User: The target is a type II toxin-antitoxin system HigB family toxin from Duganella.

Target sequence: MRLVSLKVLKDFCSRRPDASGSVRQWAQRIDSITPGNFSELRSFFGSVDHISPFTVFNLGGNKFRLIATVHYASGAVFIRWMLTHAEYDKWTRRYLQGKIKK

Starting antibody Fv, numbered sequentially along its heavy (H:) and light (L:) chains: VH: QVQLQQSGAELARPGASVKLSCKASGYTFTGYYLQWLKQRPGQGLEWIGAINPRNGNAKFTQKFKDKATLTADKSSTTAYMQLSSLASEDSAVYYCARRHSDFATLDYWGQGTTLTVSS VL: QAVVTQESALTTSPGETVTLTCRSSTGFEDITTNVNWVQEKPDHLFTGLIGGSNNRIPGVPARFSGSLIGDKAALIITGAQTEDEAIYFCALTRNRPFVFGGGTKLTVL

In silico complex, binder last:
């Protein structure tokens, strides 16, 4: 699938260099696969969640969360956020409050 | 067992077209990009392009975008590359290869198809 | 466009450690850039060895390892064997296209 908004990942890895390896692995896997739906996408990843309209990937074990919108018809992944575990807890609270712009 | 079986050797004249095939088995054909490569005698490998077998979308290097056309038939799990306006520099061995999902390298290769363009 | 450079030829002996190098004109700093190693044996027999710069593909002998340090990628063969005589290609991926080096011919005498 095609990756969009790589700047989000580059900025995160600048402040968290320990994420670089897992981000590289994730990016190369996405670049290599052609899933047609969420069920097929899940078959390529051990842990991935759908929180409408977002898809949430676990990176570096449970250290990091990558949040994207996945467009299966066009084969594109729009990277929205790259977060630590603590940042994701805050993001989840904001999401439940309706404060996350979709 | 993943296998990529390519069509047999081709002999063509300048200006003709040829269609090469790559039959995939042992994996979900529509789940992975299929890559095409060129190797001329005494030269390294060139990446031609890749196809998404699910939707037929293809990407090429600038050098090959007007030379090559990639298609895929999901029902036969077969990919095709058509080369047009053949010239002597198109004489080469052509490979199809799968990109590994976990390692992003070309893990499985076809046996190659030799194309000879001569008058 | 990236230019990928490898040694044209190296000679080693059985049991020796040999290092094949790969350099990129654009470096390896981009998080989408990965180094891959592919082996070509006689009769156009191609196999993948290393992906993601240092990850050995399952089934590849343990004597093969990859590293990425600064502006150099390396394929290391620890205890070379006669069957390791082959051409080794370094390839970079940048989003999608593979950019290949010229290949290193390894002779094992």
């Amino acid at each position: 699938m095609r990756l969009v908004s790589l700047k989000v990942l580059k900025d995160f890895c600048s402040r968290r260099p320990d994420a670089s390896g897992s981000v590289r692995q994730w990016a190369q896997r996405i670049d290599s696969i052609t899933p047609g739906n969420f069920s097929e996408l899940r078959s390529f990843f051990g842990s991935v969640d759908h929180i409408s309209p977002f898809t949430v990937f676990n990176l570096g074990g449970n250290k990091f969360r990558l949040i994207a919108t996945v467009h299966y018809a066009s084969g594109a992944v729009f990277i929205r956020w790259m977060l630590t575990h603590a940042e994701y807890d805050k993001w989840t609270r904001r999401y439940l409050q309706g404060k996350i712009k979709k | 067992q993943v296998q990529l079986q390519q069509s047999g050797a081709e002999l063509a004249r300048p200006g003709a077209s040829v269609k090469l095939s790559c039959k995939a088995s042992g994996y979900t054909f529509t789940g992975y990009y299929l890559q095409w490569l060129k190797q001329r005698p005494g030269q390294g490998l060139e990446w031609i392009g890749a196809i998404n077998p699910r939707n037929g979308n293809a990407k090429f290097t600038q050098k090959f975008k007007d030379k090559a056309t990639l298609t895929a038939d999901k029902s036969s799990t077969t990919a095709y590359m058509q080369l047009s306006s053949l010239a002597s520099e198109d004489s080469a061995v052509y490979y199809c290869a799968r990109r590994h999902s976990d390692f992003a390298t070309l893990d499985y290769w076809g046996q190659g198809t030799t194309l000879t363009v001569s008058s | 466009q990236a230019v990928v450079t490898q040694e044209s030829a190296l000679t080693t002996s059985p049991g020796e450690t040999v290092t094949l190098t790969c350099r990129s004109s654009t470096g390896f700093e981009d998080i989408t850039t990965n180094v891959n190693w592919v082996q070509e044996k006689p009769d156009h027999l191609f196999t993948g060895l290393i992906g993601g710069s240092n990850n050995r593909i399952p089934g590849v002998p343990a004597r093969f390892s990859g590293s990425l340090i600064g502006d150099k990628a390396a394929l290391i063969i620890t205890g070379a064997q006669t069957e390791d005589e082959a051409i080794y290609f370094c390839a970079l991926t940048r989003n999608r296209p593979f950019v290949f080096g010229g290949g290193t011919k390894l002779t094992v005498l």

Advisor: All structures and binding effects here are computed, and would take experiments to confirm.

User: What happens with H:R99Y and L:N34D together?

Advisor: The mutant is inferior by the score. In the starting design, H:R99 in CDR-H3 forms a salt bridge with target D31 and hydrogen-bonds to S32, while L:N34 in CDR-L1 hydrogen-bonds to target Q28. The mutations remove a positive charge and add a negative one near an acidic residue, which may be unfavorable. No reliable pose emerges, so the new contacts are unknown.

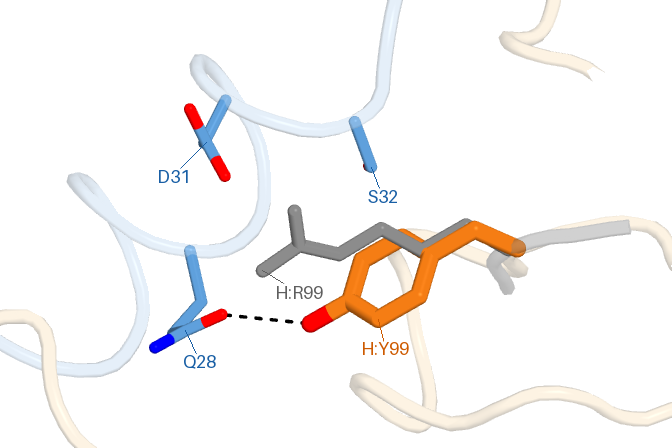
H:R99Y beside target Q28, D31 and S32, with the old side chain gray, the new one orange and target residues blue. Dashes in these pictures mark polar contacts in a single prediction; the text counts only contacts that most of the models share.

User: What about H:N52T with H:R54M, both in CDR-H2?

Advisor: Computed binding goes down. H:N52 rests against target T34, and H:R54 hydrogen-bonds to the T34 backbone, lies along P35 and G36, and pairs with E40. Methionine cannot replace arginine's polar bonds, a plausible cost, but the mutant's placement is uncertain and threonine could contribute too.

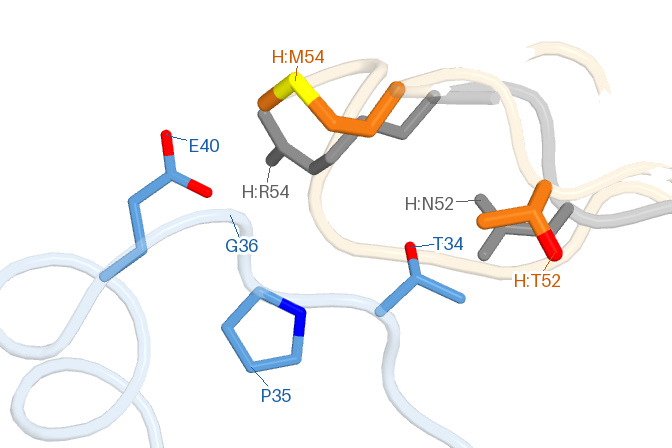
H:N52T and H:R54M with target T34, P35, G36 and E40.

User: And H:N52Y alone?

Advisor: The modelled interaction gets weaker. With no dependable pose, I can only infer that a tyrosine ring fits poorly where the compact asparagine meets the target loop at T34.

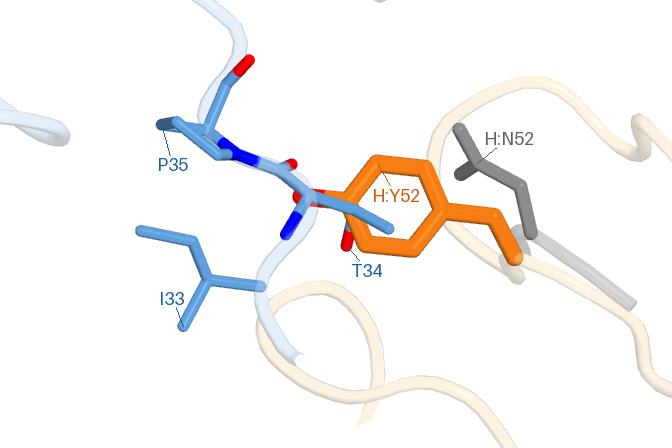
H:N52Y overlaid on the starting pose, near target I33, T34 and P35.

User: How does H:Y32L with H:N52L fare?

Advisor: This pair is expected to reduce affinity. H:Y32 in CDR-H1 lies against target F44 and bonds to T34 through its backbone. Leucine gives up the aromatic ring there and the polar amide at H:52. Either could matter, and the mutant's orientation is too uncertain to tell.

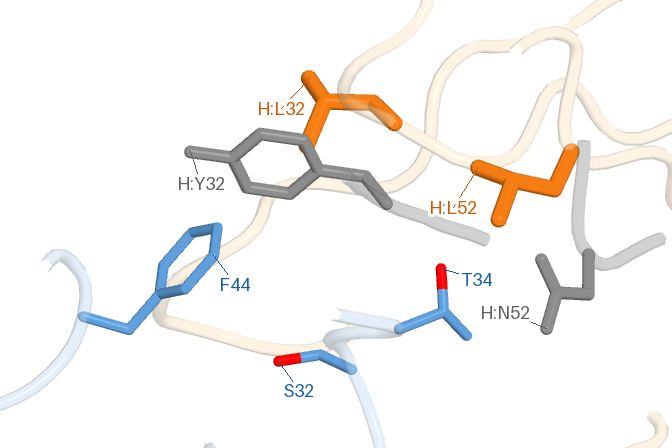
H:Y32L and H:N52L with target S32, T34 and F44.

User: Suppose H:N52F is combined with L:G52N?

Advisor: By the score, that is inferior. Phenylalanine puts a ring beside target T34, as tyrosine did, while L:G52 in CDR-L2 only grazes target Q28 to begin with. Crowding at H:52 would fit, although there is no trustworthy pose and losing glycine's flexibility may also matter.

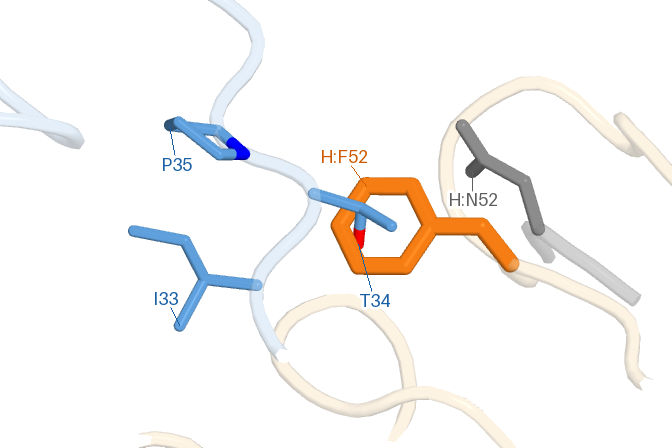
H:N52F superimposed on the starting pose, with target I33, T34 and P35.

User: What do H:R54K and L:G52R do?

Advisor: They weaken the modelled interaction and leave the pose unresolved. Lysine keeps the charge at H:54, but lacks the broad guanidinium group that may let arginine engage both target E40 and the T34 backbone. The large side chain added near target Q28 is another possible cause.

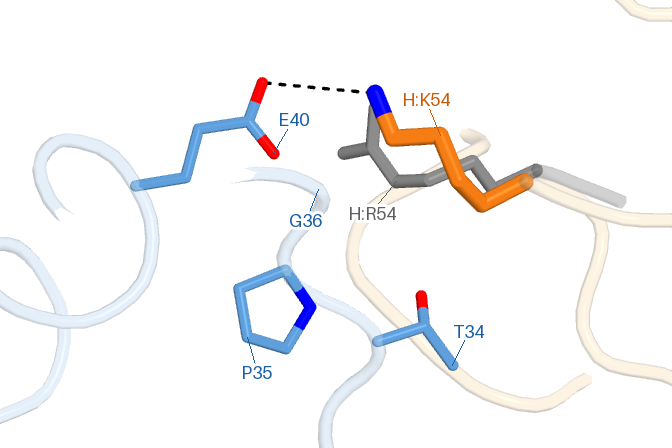
H:R54K with target T34, P35, G36 and E40.

User: And H:R54E with L:T32H?

Advisor: Computed binding drops. Glutamate would face target E40 with a like charge, and histidine adds bulk where L:T32 touches target L6. Repulsion is a reasonable suspicion, though no convincing complex is available to check it.

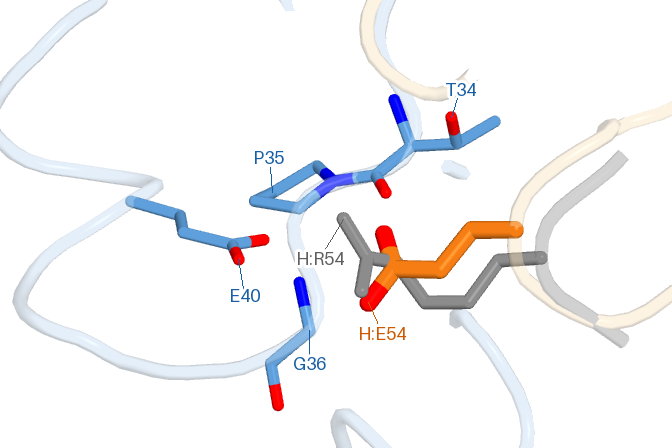
H:R54E placed on the starting pose, beside target T34, P35, G36 and E40.

User: What comes of H:S101F with L:T33Y?

Advisor: The score is about level, so the starting sequence remains the working design. H:S101 in CDR-H3 touches only target F44, whereas phenylalanine also reaches R29 and I33. L:Y33 keeps the bond to target R24, which comes from the binder's backbone. The wider contact brings no net gain in this pairing.

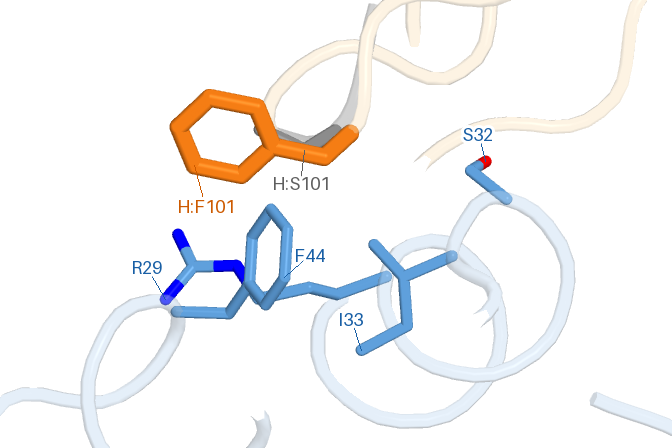
H:S101F with target R29, S32, I33 and F44.

User: Does L:F28L change anything?

Advisor: Computed binding is essentially unchanged. Both phenylalanine and leucine merely brush target R24, so this CDR-L1 position appears peripheral.

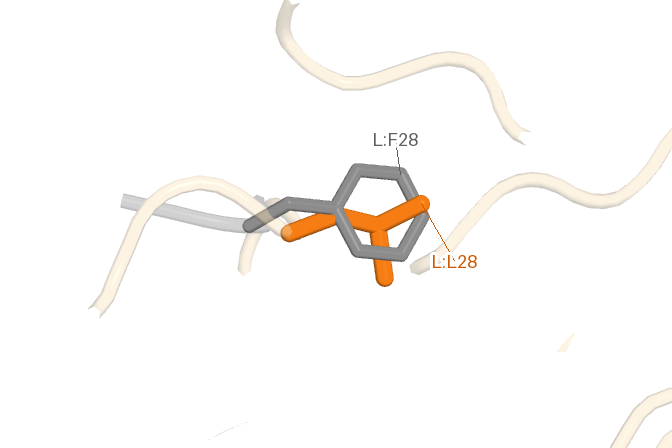
L:F28L, with no target residue near enough to draw.

User: How about L:D30G and L:I31S, in the same loop?

Advisor: Together they are expected to reduce affinity. L:D30 forms a salt bridge with target K10 and a backbone hydrogen bond to R24, and L:I31 leans on target L9 and K10. The pose becomes unreliable, perhaps because the small replacements surrender both charge and hydrophobic surface, or because glycine loosens the loop.

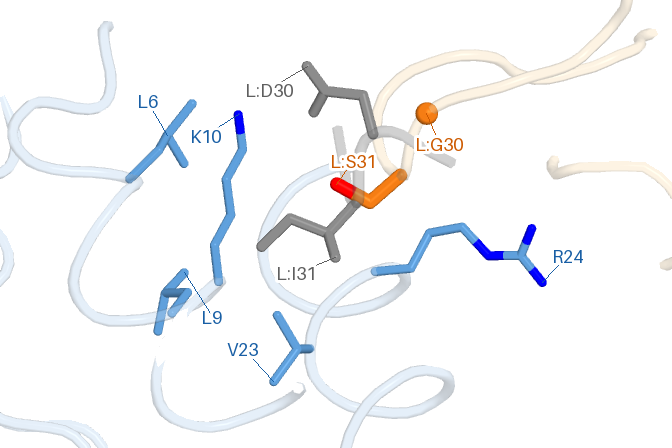
L:D30G and L:I31S with target L6, L9, K10, V23 and R24.

User: What is the effect of L:R96T in CDR-L3?

Advisor: The modelled interaction holds steady. Arginine only skims target M1, R2 and D31, while threonine hydrogen-bonds to D31 through both side chain and backbone. These new bonds do not improve the score, and the contacts don't reveal why.

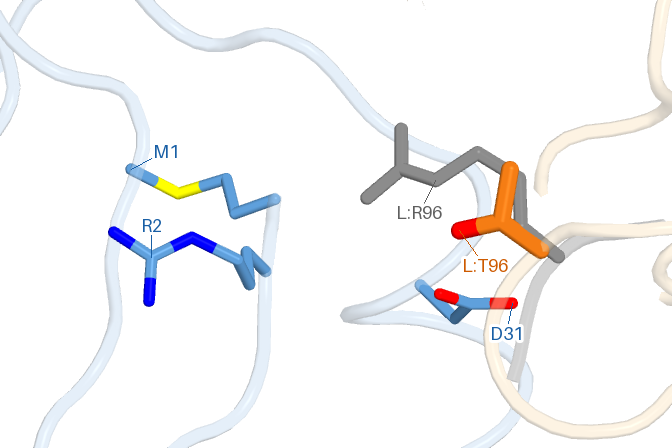
L:R96T with target M1, R2 and D31.

User: And H:T30S with L:N55Y?

Advisor: That mutant is neither superior nor inferior by the score. Serine preserves the backbone bond from H:30 to target T34, and L:55 makes no lasting target contact as either residue. Elsewhere, H:Y33 loses its hydrogen bond to the backbone of target M1, with no evident net cost.

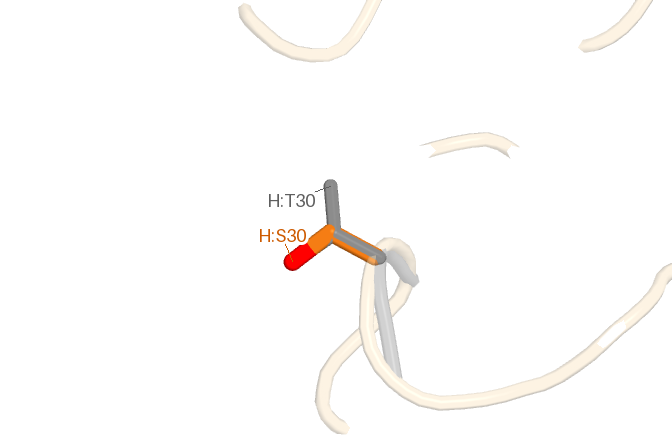
H:T30S, with no target residue within drawing range.

User: What if H:Y33F accompanies H:R54K?

Advisor: Computed binding falls, and no pose is well supported. H:Y33 sits against target D31, S32 and T34, and phenylalanine keeps the ring but drops the hydroxyl that can bond to M1. That bond also vanished in the previous mutant without apparent harm, so suspicion leans toward H:R54K, though neither mutation is isolated.

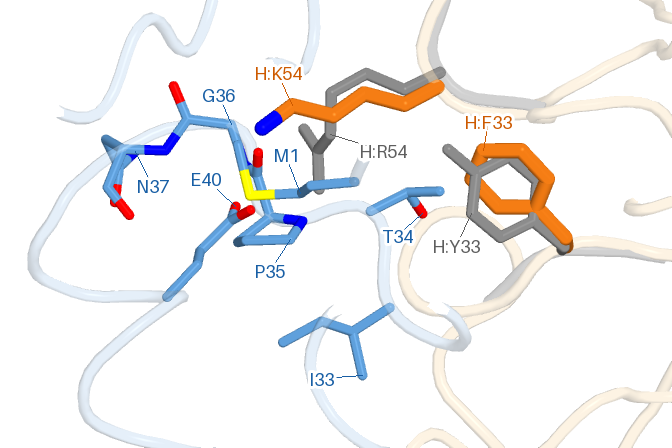
H:Y33F and H:R54K laid over the starting pose, with target M1, I33, T34, P35, G36, N37 and E40.

User: How do H:Y32F and H:S101F do together?

Advisor: The modelled interaction gets stronger, and this becomes the working design. H:F32 retains tyrosine's contact with target F44 and the backbone bond to T34, while H:F101 extends serine's reach from F44 to R29 and I33. The gain comes despite lost hydrogen bonds from H:Y33 to target M1 and from H:H100 to target S32.

Two nonpolar rings plausibly suit the hydrophobic patch at I33 and F44. However, H:S101F was neutral alongside L:T33Y and H:Y32F is untested alone, so the credit belongs to the pair.

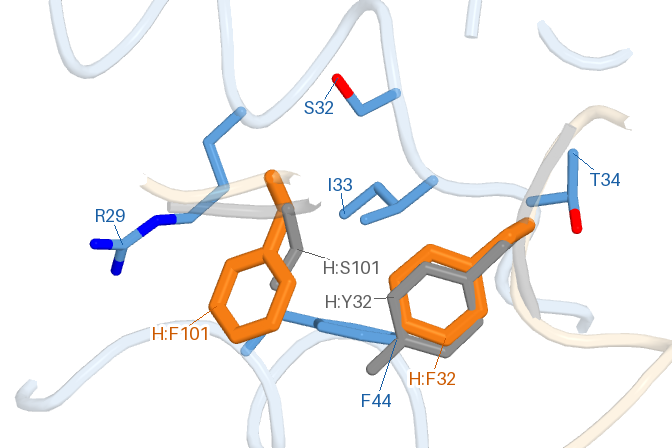
H:Y32F and H:S101F with target R29, S32, I33, T34 and F44.

User: From there, what does H:F101M do?

Advisor: It is expected to enhance affinity, and is carried forward. Methionine touches the same target residues as phenylalanine: R29, I33 and F44. The differences lie elsewhere, with H:F32 now reaching target I33 and L:I31 reaching target V23. A flexible hydrophobic chain may let the surfaces settle together better than a rigid ring does.

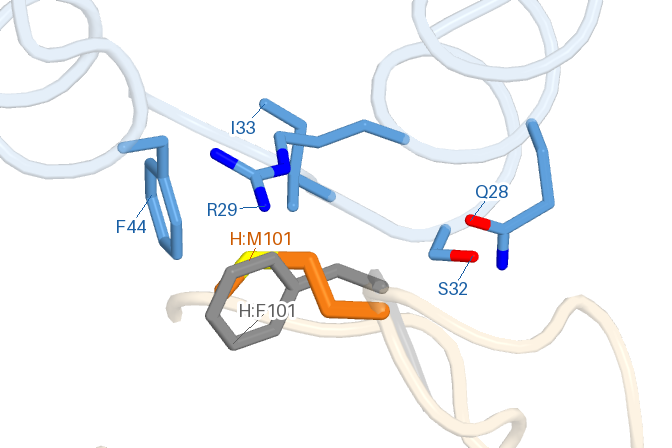
H:F101M with target Q28, R29, S32, I33 and F44.

User: And H:F32N on that background?

Advisor: Computed binding goes down sharply, so H:F32 stays. Asparagine keeps the backbone bond to target T34 but loses the packing against I33 and F44, and H:M101 no longer meets target R29. H:H100 regains its backbone bond to target S32, which does not compensate. This single mutation suggests that hydrophobic coverage from H:32 is central to the interface.

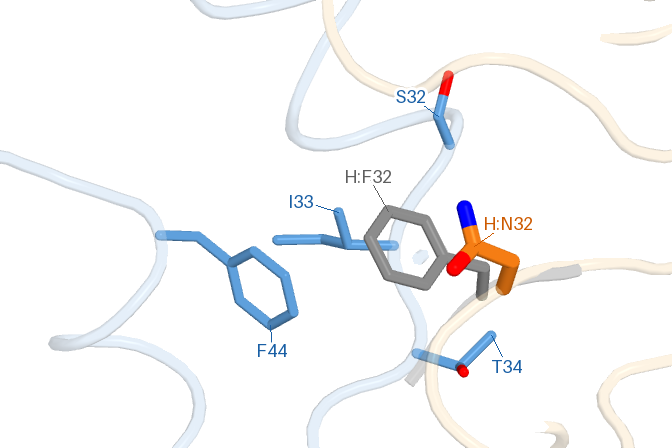
H:F32N with target S32, I33, T34 and F44.

User: What about H:G31S with L:D30N?

Advisor: This mutant is superior by the score and takes over as the working design. H:S31 preserves glycine's backbone bonds to target T34, adds a hydrogen bond to E40 and touches F44, so a small hydroxyl-bearing side chain seems to fit well. At L:30, asparagine gives up the salt bridge to target K10 and restores a backbone bond to R24. The K10 pairing thus looks dispensable, though the gain cannot be assigned to either mutation alone.

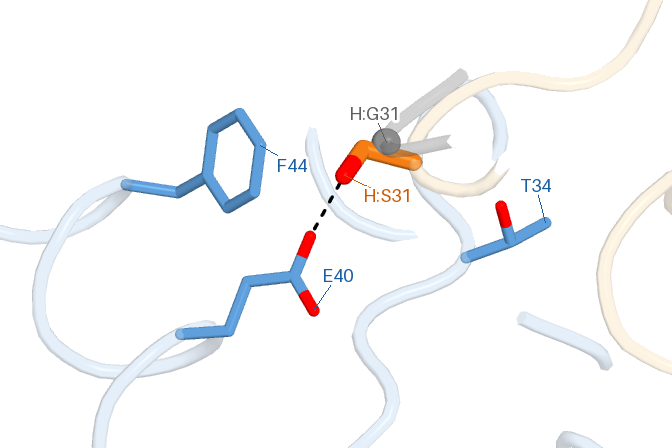
H:G31S with target T34, E40 and F44.

User: What happens with H:N57E and H:R99L?

Advisor: The modelled interaction is about as strong as before, and the working design stands. H:N57 in CDR-H2 hardly reaches target S74, whereas glutamate forms a salt bridge with target R2. Leucine at H:99 trades the salt bridge to target D31 for packing on S32. Meanwhile, H:K59 comes close to the like-charged R2, L:R94 gains contact with target A27 and D31, and H:M101 loses target R29. Gains and losses may simply cancel.

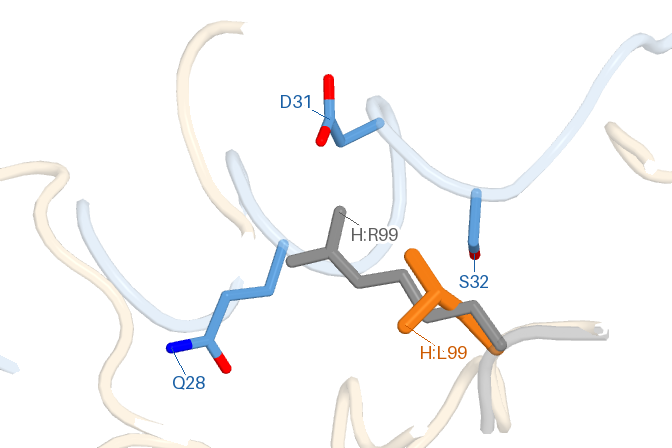
H:R99L with target Q28, D31 and S32.

User: Which design is best overall?

Advisor: The one carrying H:G31S, H:Y32F, H:S101M and L:D30N. It is far superior to the start by the score, with a moderately confident predicted interface.

Its sequence: VH: QVQLQQSGAELARPGASVKLSCKASGYTFTSFYLQWLKQRPGQGLEWIGAINPRNGNAKFTQKFKDKATLTADKSSTTAYMQLSSLASEDSAVYYCARRHMDFATLDYWGQGTTLTVSS VL: QAVVTQESALTTSPGETVTLTCRSSTGFENITTNVNWVQEKPDHLFTGLIGGSNNRIPGVPARFSGSLIGDKAALIITGAQTEDEAIYFCALTRNRPFVFGGGTKLTVL

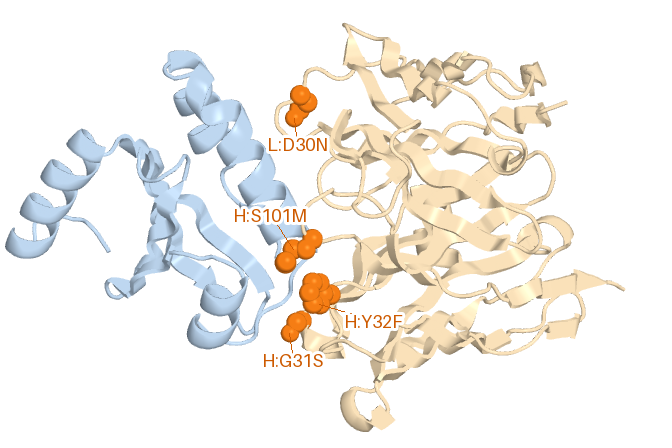
The whole final complex, with the target pale blue, the binder pale orange and side chains that differ from the start as orange spheres.

User: What does this target want from a binder?

Advisor: Above all, the predictions favor hydrophobic coverage around target I33 and F44, with phenylalanine at H:32 and flexible methionine at H:101. Next to that patch, the backbone of H:30 to H:32 bonds to target T34, a small serine at H:31 reaches E40, and the H:Y33 ring lies against D31, S32 and T34.

They also favor keeping compact asparagine at H:52 and arginine at H:54, which bridges the target loop and E40. Every mutant altering either scores lower, although only H:N52Y is tested alone.

Along the neighboring target helix, H:D102 pairs with R29, H:R99 with D31, and L:N34 bonds to Q28. The H:R99 salt bridge can be given up without net loss when H:N57E accompanies leucine there. CDR-L1 holds target R24 through its backbone and packs against L6 and K10, with no apparent need for a negative charge at L:30.

The predictions argue against a small polar residue at H:32, a bulky ring at H:52, and shrinking L:30 and L:31 together. Extra hydrogen bonds or salt bridges do not by themselves ensure better computed binding.